# Fitting a helical minibinder to a DUF305 protein

How do you cover a surface that mixes oily side chains with glutamines and acidic glutamates? Burying the hydrophobic parts tends to pay, but polar groups buried alongside them lose their water and need new partners. That is the problem posed by this largely helical site on a DUF305 domain-containing protein from Actinomycetes.

The target: MTFAQGMIPHHQQAIEMTDMLLGKQSIDPEVISLANEIKNAQGPEIEQMQGWLQEWGASSSPAPAPTGAAMPGHDMPGHQMPSGDMGDMPGMGSGDHGMMSEVDMAALQNAQGAEASRLFLTQMIAHHKGAIMMAQEEIEIGQFPAAVEMARNIVSSQQAEIDTMQGMLNK

The starting binder, 78 residues long: MSPLEEYFDYMADMYFRSFRKAMEEAGGKDLSLFIFALERARNALDWQLKNIKDPELRIRIYERFLEKEIDFIDEFYQ

Modelled complex:
Amino acid sequence: MTFAQGMIPHHQQAIEMTDMLLGKQSIDPEVISLANEIKNAQGPEIEQMQGWLQEWGASSSPAPAPTGAAMPGHDMPGHQMPSGDMGDMPGMGSGDHGMMSEVDMAALQNAQGAEASRLFLTQMIAHHKGAIMMAQEEIEIGQFPAAVEMARNIVSSQQAEIDTMQGMLNK
Amino acid sequence: MSPLEEYFDYMADMYFRSFRKAMEEAGGKDLSLFIFALERARNALDWQLKNIKDPELRIRIYERFLEKEIDFIDEFYQ
């Protein structure tokens, strides 16, 4: 599984989370603005990664070798992720990479107002930490320069977004 | 299969594996969670298929997704 094959579903869930939040009433404008920024950044990245997968399928030169580590049903021996607990080792690889469970997504869908804002921020921080970990692995072992460049951009931009979200939660 | 088709198979398997896990953790079958999960999977598929211009490729991807979805639905109603 290439970096793109793992990161696309990760990004897709982030967009689902932003759409759930943006469809709610009584949400702090700062959180609405942040959700839109996240959606606007990640949508184009999905399109680019899909383009790479399509290009790689049309070429005799194979896509970068699957690492088995990006987003599989957990193929990375030796990588451990806390069982969704953000207090331990955030960013450690596991099968979920900070992905929200079905119950987590239902909780976000059902939440309202300030509770929804705090839940979204909390969930998105964990989600971003998973993306950063996957991107750091691509920077270290990736062989496709455009994907490595995207991974570097993800690390820097999503860390800045984590800092912003933590600031919002501390208010 | 092409890497793009492999991705969509992986995506479908990921959704339905996650759904089965959630049903087990709920102690049985939960209709509202089942419906919510199916809607999410369908919406994610539709969102990502809009970027795929080749209609034959879109049909193949959609057909493989439907096979997995039918299997999941059959398991729920047993």

Every structure and effect described here is computed, and none comes from a binding experiment. Each round mutates the best design so far, the parent, and is compared with it.

## Round 1: Y7->W

Q: Binder Y7, in helix 1, packs against target Q5, I8, P9 and L53. What does a larger ring do?

A: Predicted binding is reduced. The variant cannot be placed reliably, and the indole may be too bulky for this patch.

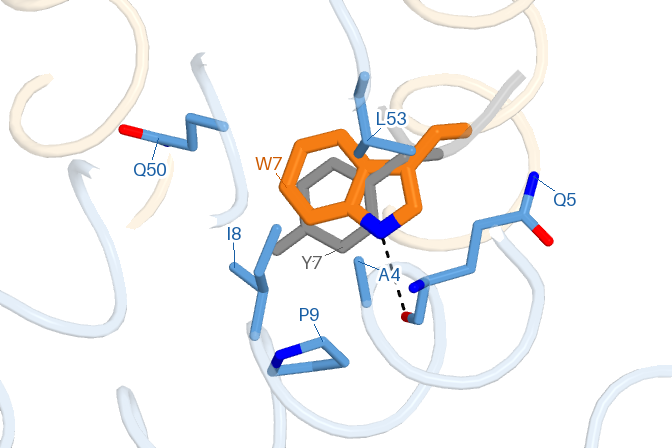
Y7->W near target Q5, I8, P9 and L53, with the old side chain gray, the new one orange and target residues blue. Dashes in these pictures mark polar contacts in a single prediction; the description keeps to bonds found in a majority of the models.

## Round 2: Y10->V

Q: Also in helix 1, Y10 rests on target M1. How does valine compare?

A: Predicted affinity falls. The binder shifts, V10 meets target M89, and binder M14 loses target P9. The longer tyrosine may help hold the helix in position.

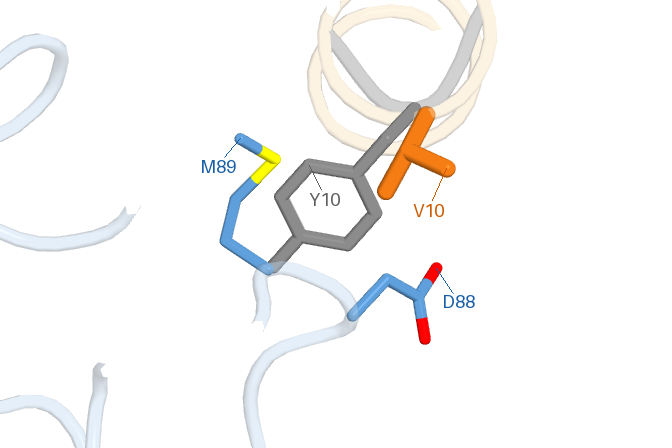
Y10->V near target D88 and M89, with the old binder laid onto the new pose.

## Round 3: F8->A

Q: Helix 1 residue F8 only grazes target Q50. What happens when it is trimmed to alanine?

A: Predicted affinity drops sharply, and no dependable pose emerges. So faint a contact does not explain the loss; perhaps the ring supports the binder's own fold.

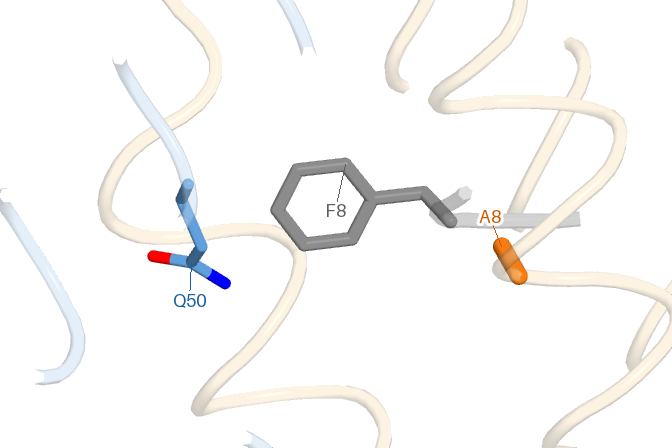
F8->A beside target Q50.

## Round 4: F8->M

Q: How does methionine, long and hydrophobic, fare in place of F8 at the edge of target Q50?

A: Predicted binding is greatly reduced, again with an uncertain placement. Hydrophobicity alone seems insufficient, so the ring's shape may matter.

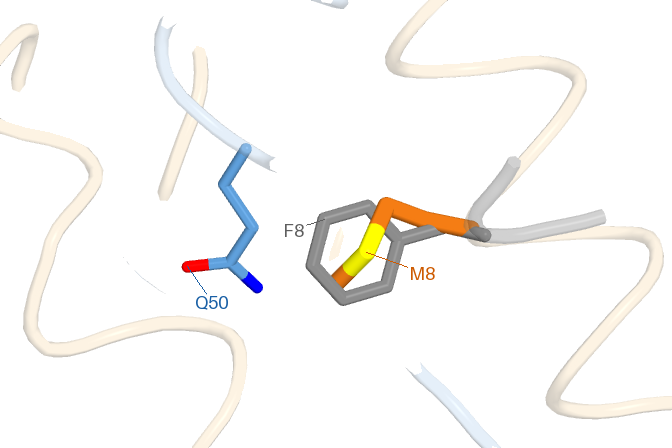
F8->M beside target Q50.

## Round 5: Y10->F/Q48->F

Q: Y10 touches target M1, while Q48, in binder helix 2, makes side-chain and backbone hydrogen bonds with target Q50. What if both become phenylalanine?

A: Predicted affinity decreases steeply, leaving no trustworthy pose. Both mutations remove polar groups, and their effects cannot be separated here.

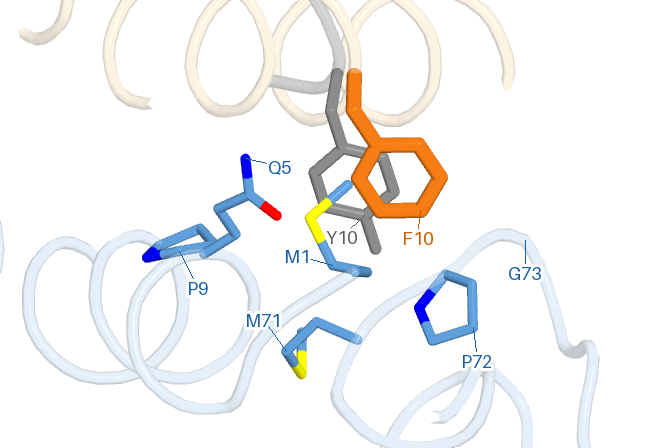
Y10->F near target M1, Q5 and P9, with the variant laid onto the parent's pose.

## Round 6: L4->F

Q: Near the start of helix 1, L4 lies against target L53 and Q54. What does an aromatic ring do there?

A: Predicted binding is much reduced. The complex is poorly defined, and a rigid ring may fit badly against the target helix.

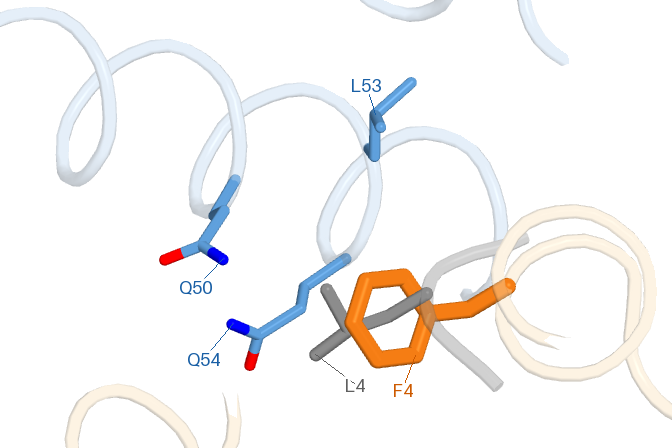
L4->F near target Q50, L53 and Q54.

## Round 7: L4->I/S18->R

Q: L4 contacts target L53 and Q54, and S18, further along helix 1, hydrogen-bonds to target E102. How do isoleucine and arginine fare together?

A: Predicted affinity rises, and this becomes the parent. I4 keeps leucine's contacts and adds target Q50, while R18 forms a salt bridge with D96 in a target loop. Binder Q48 gains a hydrogen bond to target Q12, and binder I52 meets target Q54. Closer packing and charge pairing could both contribute, so neither mutation gets sole credit.

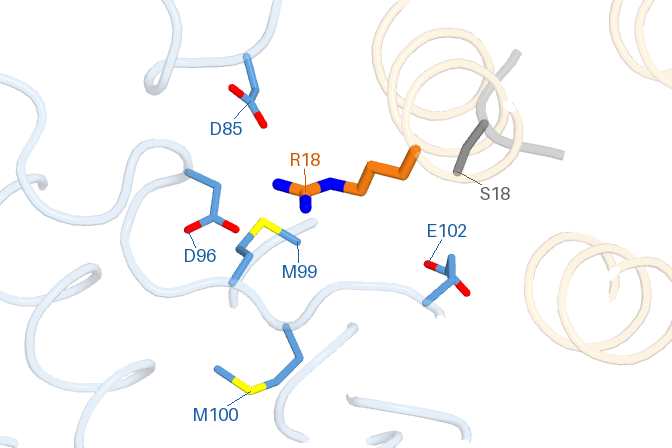
S18->R near target D96, M99, M100 and E102.

## Round 8: R18->L

Q: R18 now pairs with target D96. What does an uncharged leucine do instead?

A: Predicted affinity decreases. L18 merely brushes target E102, and the salt bridge is gone. Binder Y10 gains target Q5, but binder P3 loses its backbone hydrogen bond to that residue. Arginine's charge and reach probably suit this acidic neighborhood better.

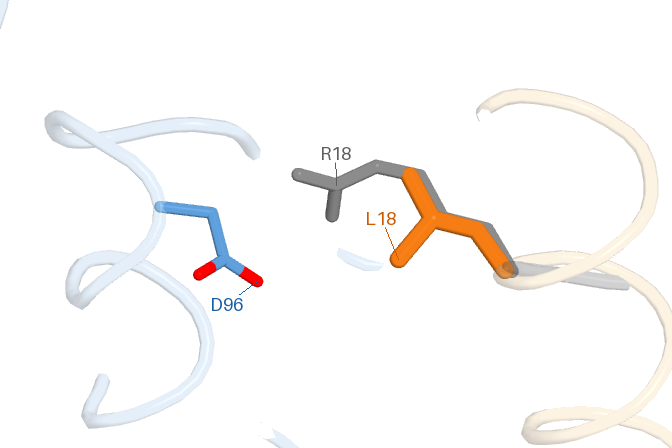
R18->L near target D96, with the old binder laid onto the new pose.

## Round 9: R40->K

Q: From helix 2, R40 forms salt bridges with target E16 and E102 and packs on target M105. How does lysine, with the same charge, compare?

A: Predicted affinity falls a long way, and the binder's position becomes unclear. Arginine's broad guanidinium group can probably span the glutamates in a way that lysine's single amine cannot.

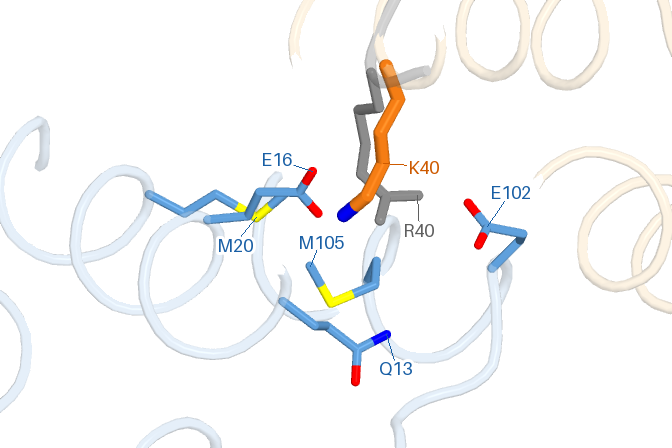
R40->K near target E16, E102 and M105, with the variant laid onto the parent's pose.

## Round 10: Q48->M

Q: Binder Q48 hydrogen-bonds to target Q12 and Q50. What about methionine, similar in size?

A: Predicted binding is strongly reduced, with no credible pose. Losing the amide likely leaves the target glutamines short of partners.

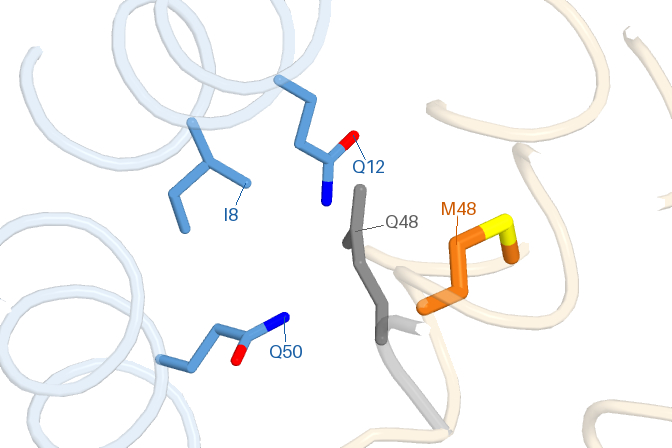
Q48->M near target I8, Q12 and Q50.

## Round 11: Q48->Y

Q: Tyrosine offers a hydroxyl. How does it fare where Q48 links target Q12 and Q50?

A: Here too, predicted affinity decreases sharply and the placement is unreliable. With the methionine result, this suggests that the position needs both glutamine's polarity and its geometry.

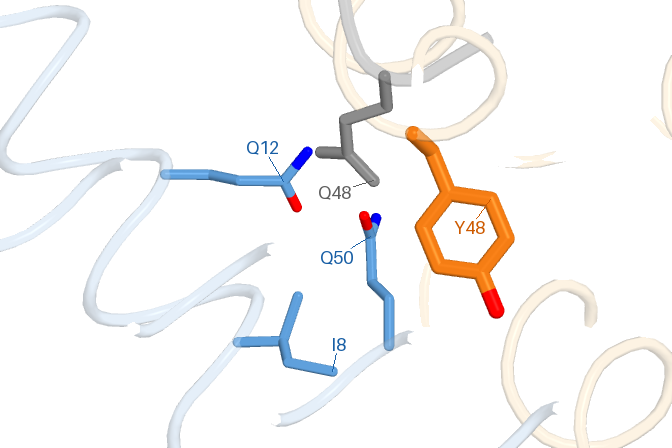
Q48->Y near target I8, Q12 and Q50.

## Round 12: Y7->L

Q: Binder Y7 still covers target Q5, I8, P9 and L53. What does a smaller, aliphatic side chain do?

A: Predicted binding is improved, so L7 is carried forward. It touches the same residues, while binder E6 gains a hydrogen bond to target Q5 and binder M11 reaches target P9 and Q12. Binder F36 loses target M105. Less bulk may let helix 1 settle closer, consistent with the tryptophan result.

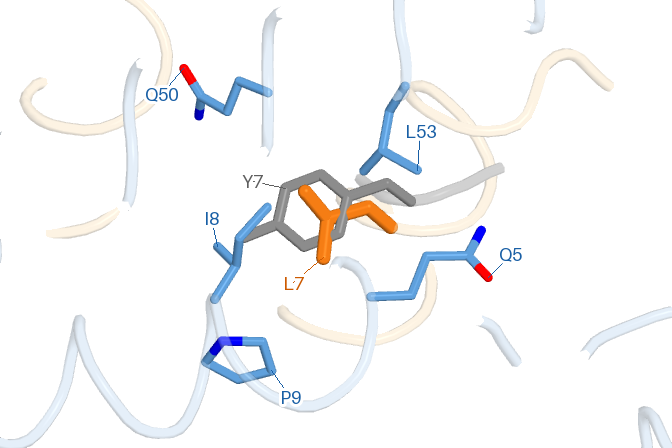
Y7->L near target Q5, I8, P9 and L53.

## Round 13: L7->M

Q: L7 sits on target Q5, I8, P9 and L53. How does unbranched methionine compare?

A: Predicted affinity increases, giving a new parent. M7 has the same partners, while binder M11 loses target Q12 and binder N51 loses target E47. The contacts do not explain the gain, though a flexible chain may mold itself better to the patch.

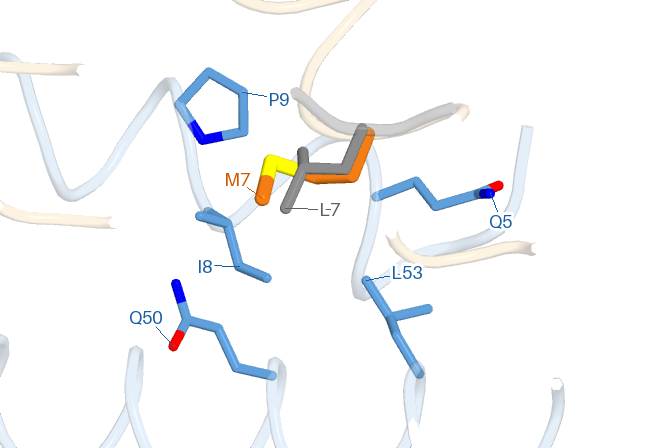
L7->M near target Q5, I8, P9 and L53.

## Round 14: N51->H

Q: Late in helix 2, N51 hydrogen-bonds to target Q50. What does histidine change?

A: Predicted binding is essentially unchanged, and the parent keeps N51. H51 packs against target E47 and Q50, and binder R18 gains a hydrogen bond to the backbone of target M100. These may offset the lost bond to Q50.

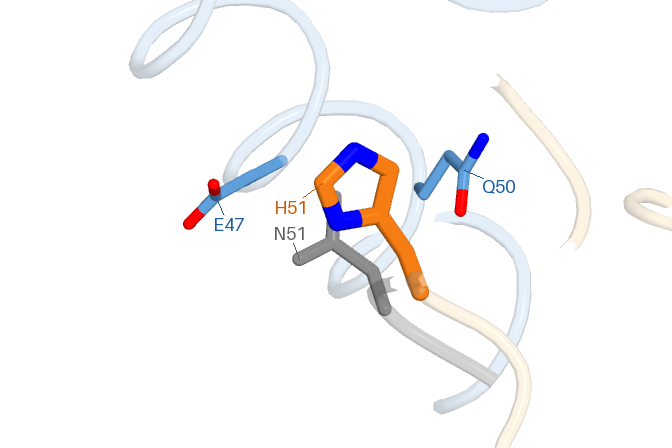
N51->H near target E47 and Q50.

## Round 15: Y10->T

Q: In this parent, Y10 touches target M1 and P9. How does small, polar threonine do?

A: Predicted affinity falls. T10 keeps M1 but not P9, although binder R18 and N51 pick up target M99 and E47, respectively. Like valine, threonine is probably too short to replace the ring.

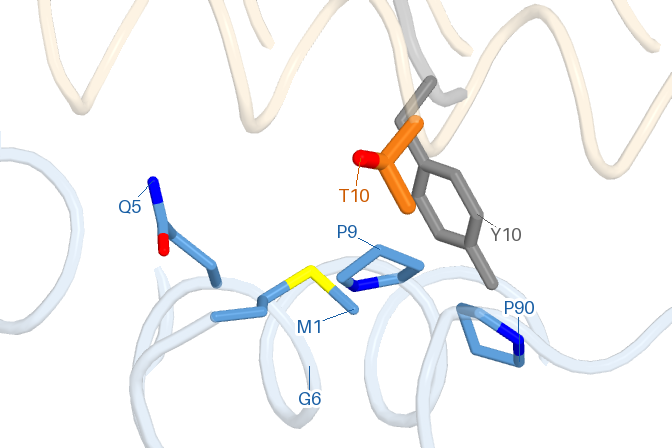
Y10->T near target M1, Q5 and P9.

## Round 16: Y15->K

Q: Y15, in helix 1, packs on target E16 and hydrogen-bonds to it. What does a positive charge do here?

A: Predicted binding is greatly reduced. K15 does form a salt bridge with E16, and binder Q48 gains packing on target Q12, but binder M14 loses target P9. The charge pair apparently cannot replace the ring's packing, perhaps because binder R40 already pairs with E16.

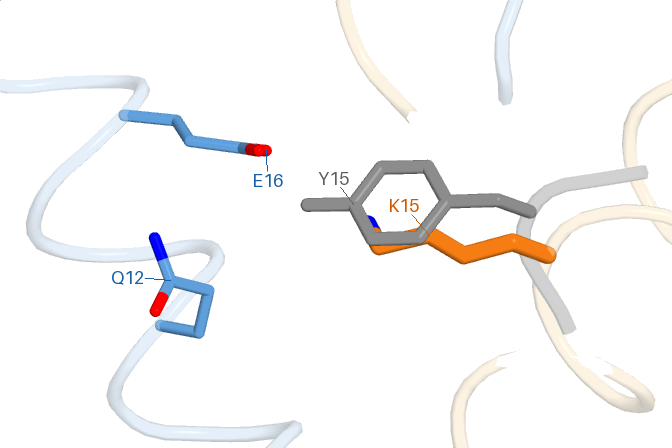
Y15->K near target Q12 and E16.

## Round 17: M7->R

Q: Binder M7 nestles against target Q5, I8, P9 and L53. How does arginine, also long and flexible, fare?

A: Predicted affinity plunges, and no convincing pose is found. Burying a charge on this largely hydrophobic patch is the likely cost.

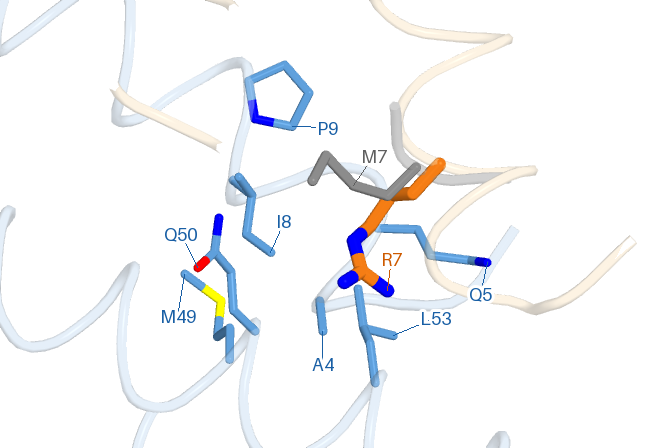
M7->R near target Q5, I8, P9 and L53, with the variant laid onto the parent's pose.

## The final design

The best design comes from round 13 and carries L4->I/Y7->M/S18->R. Its predicted binding is greatly improved over the start, and its interface is modelled with confidence.

Its sequence: MSPIEEMFDYMADMYFRRFRKAMEEAGGKDLSLFIFALERARNALDWQLKNIKDPELRIRIYERFLEKEIDFIDEFYQ

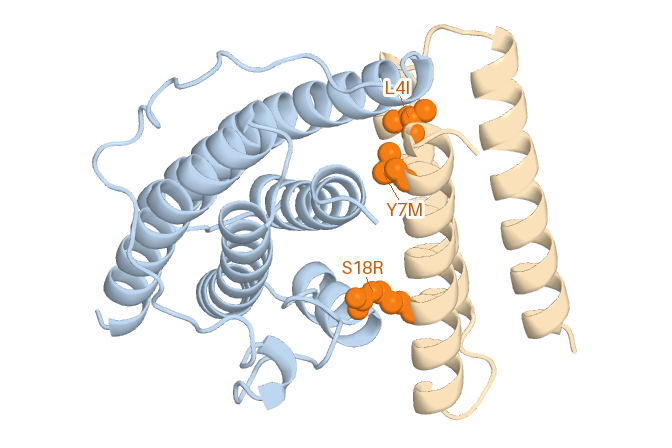
The final complex, target pale blue and binder pale orange, with side chains that differ from the start as orange spheres.

## What this target wants

On the patch around target I8, P9 and L53, the predictions favor aliphatic side chains: methionine at binder position 7, ahead of leucine and then tyrosine, and isoleucine at 4, though that was only tried alongside R18. They disfavor tryptophan or arginine at 7 and phenylalanine at 4.

Along the acidic stretch, they favor binder R40 between target E16 and E102, Y15 against target E16, and arginine over leucine at 18. In the final model R18 packs on target E102, so its earlier bridge to D96 may not be essential. Lysine is a poor substitute at both 15 and 40.

Between target Q12 and Q50, the predictions favor binder Q48 over methionine or tyrosine, while position 51 accepts asparagine or histidine. Binder F36 and W47 add hydrophobic packing near target M20 and I15, respectively, but were never varied. Finally, the predictions favor keeping the rings of binder Y10 and F8, even though F8 hardly meets the target.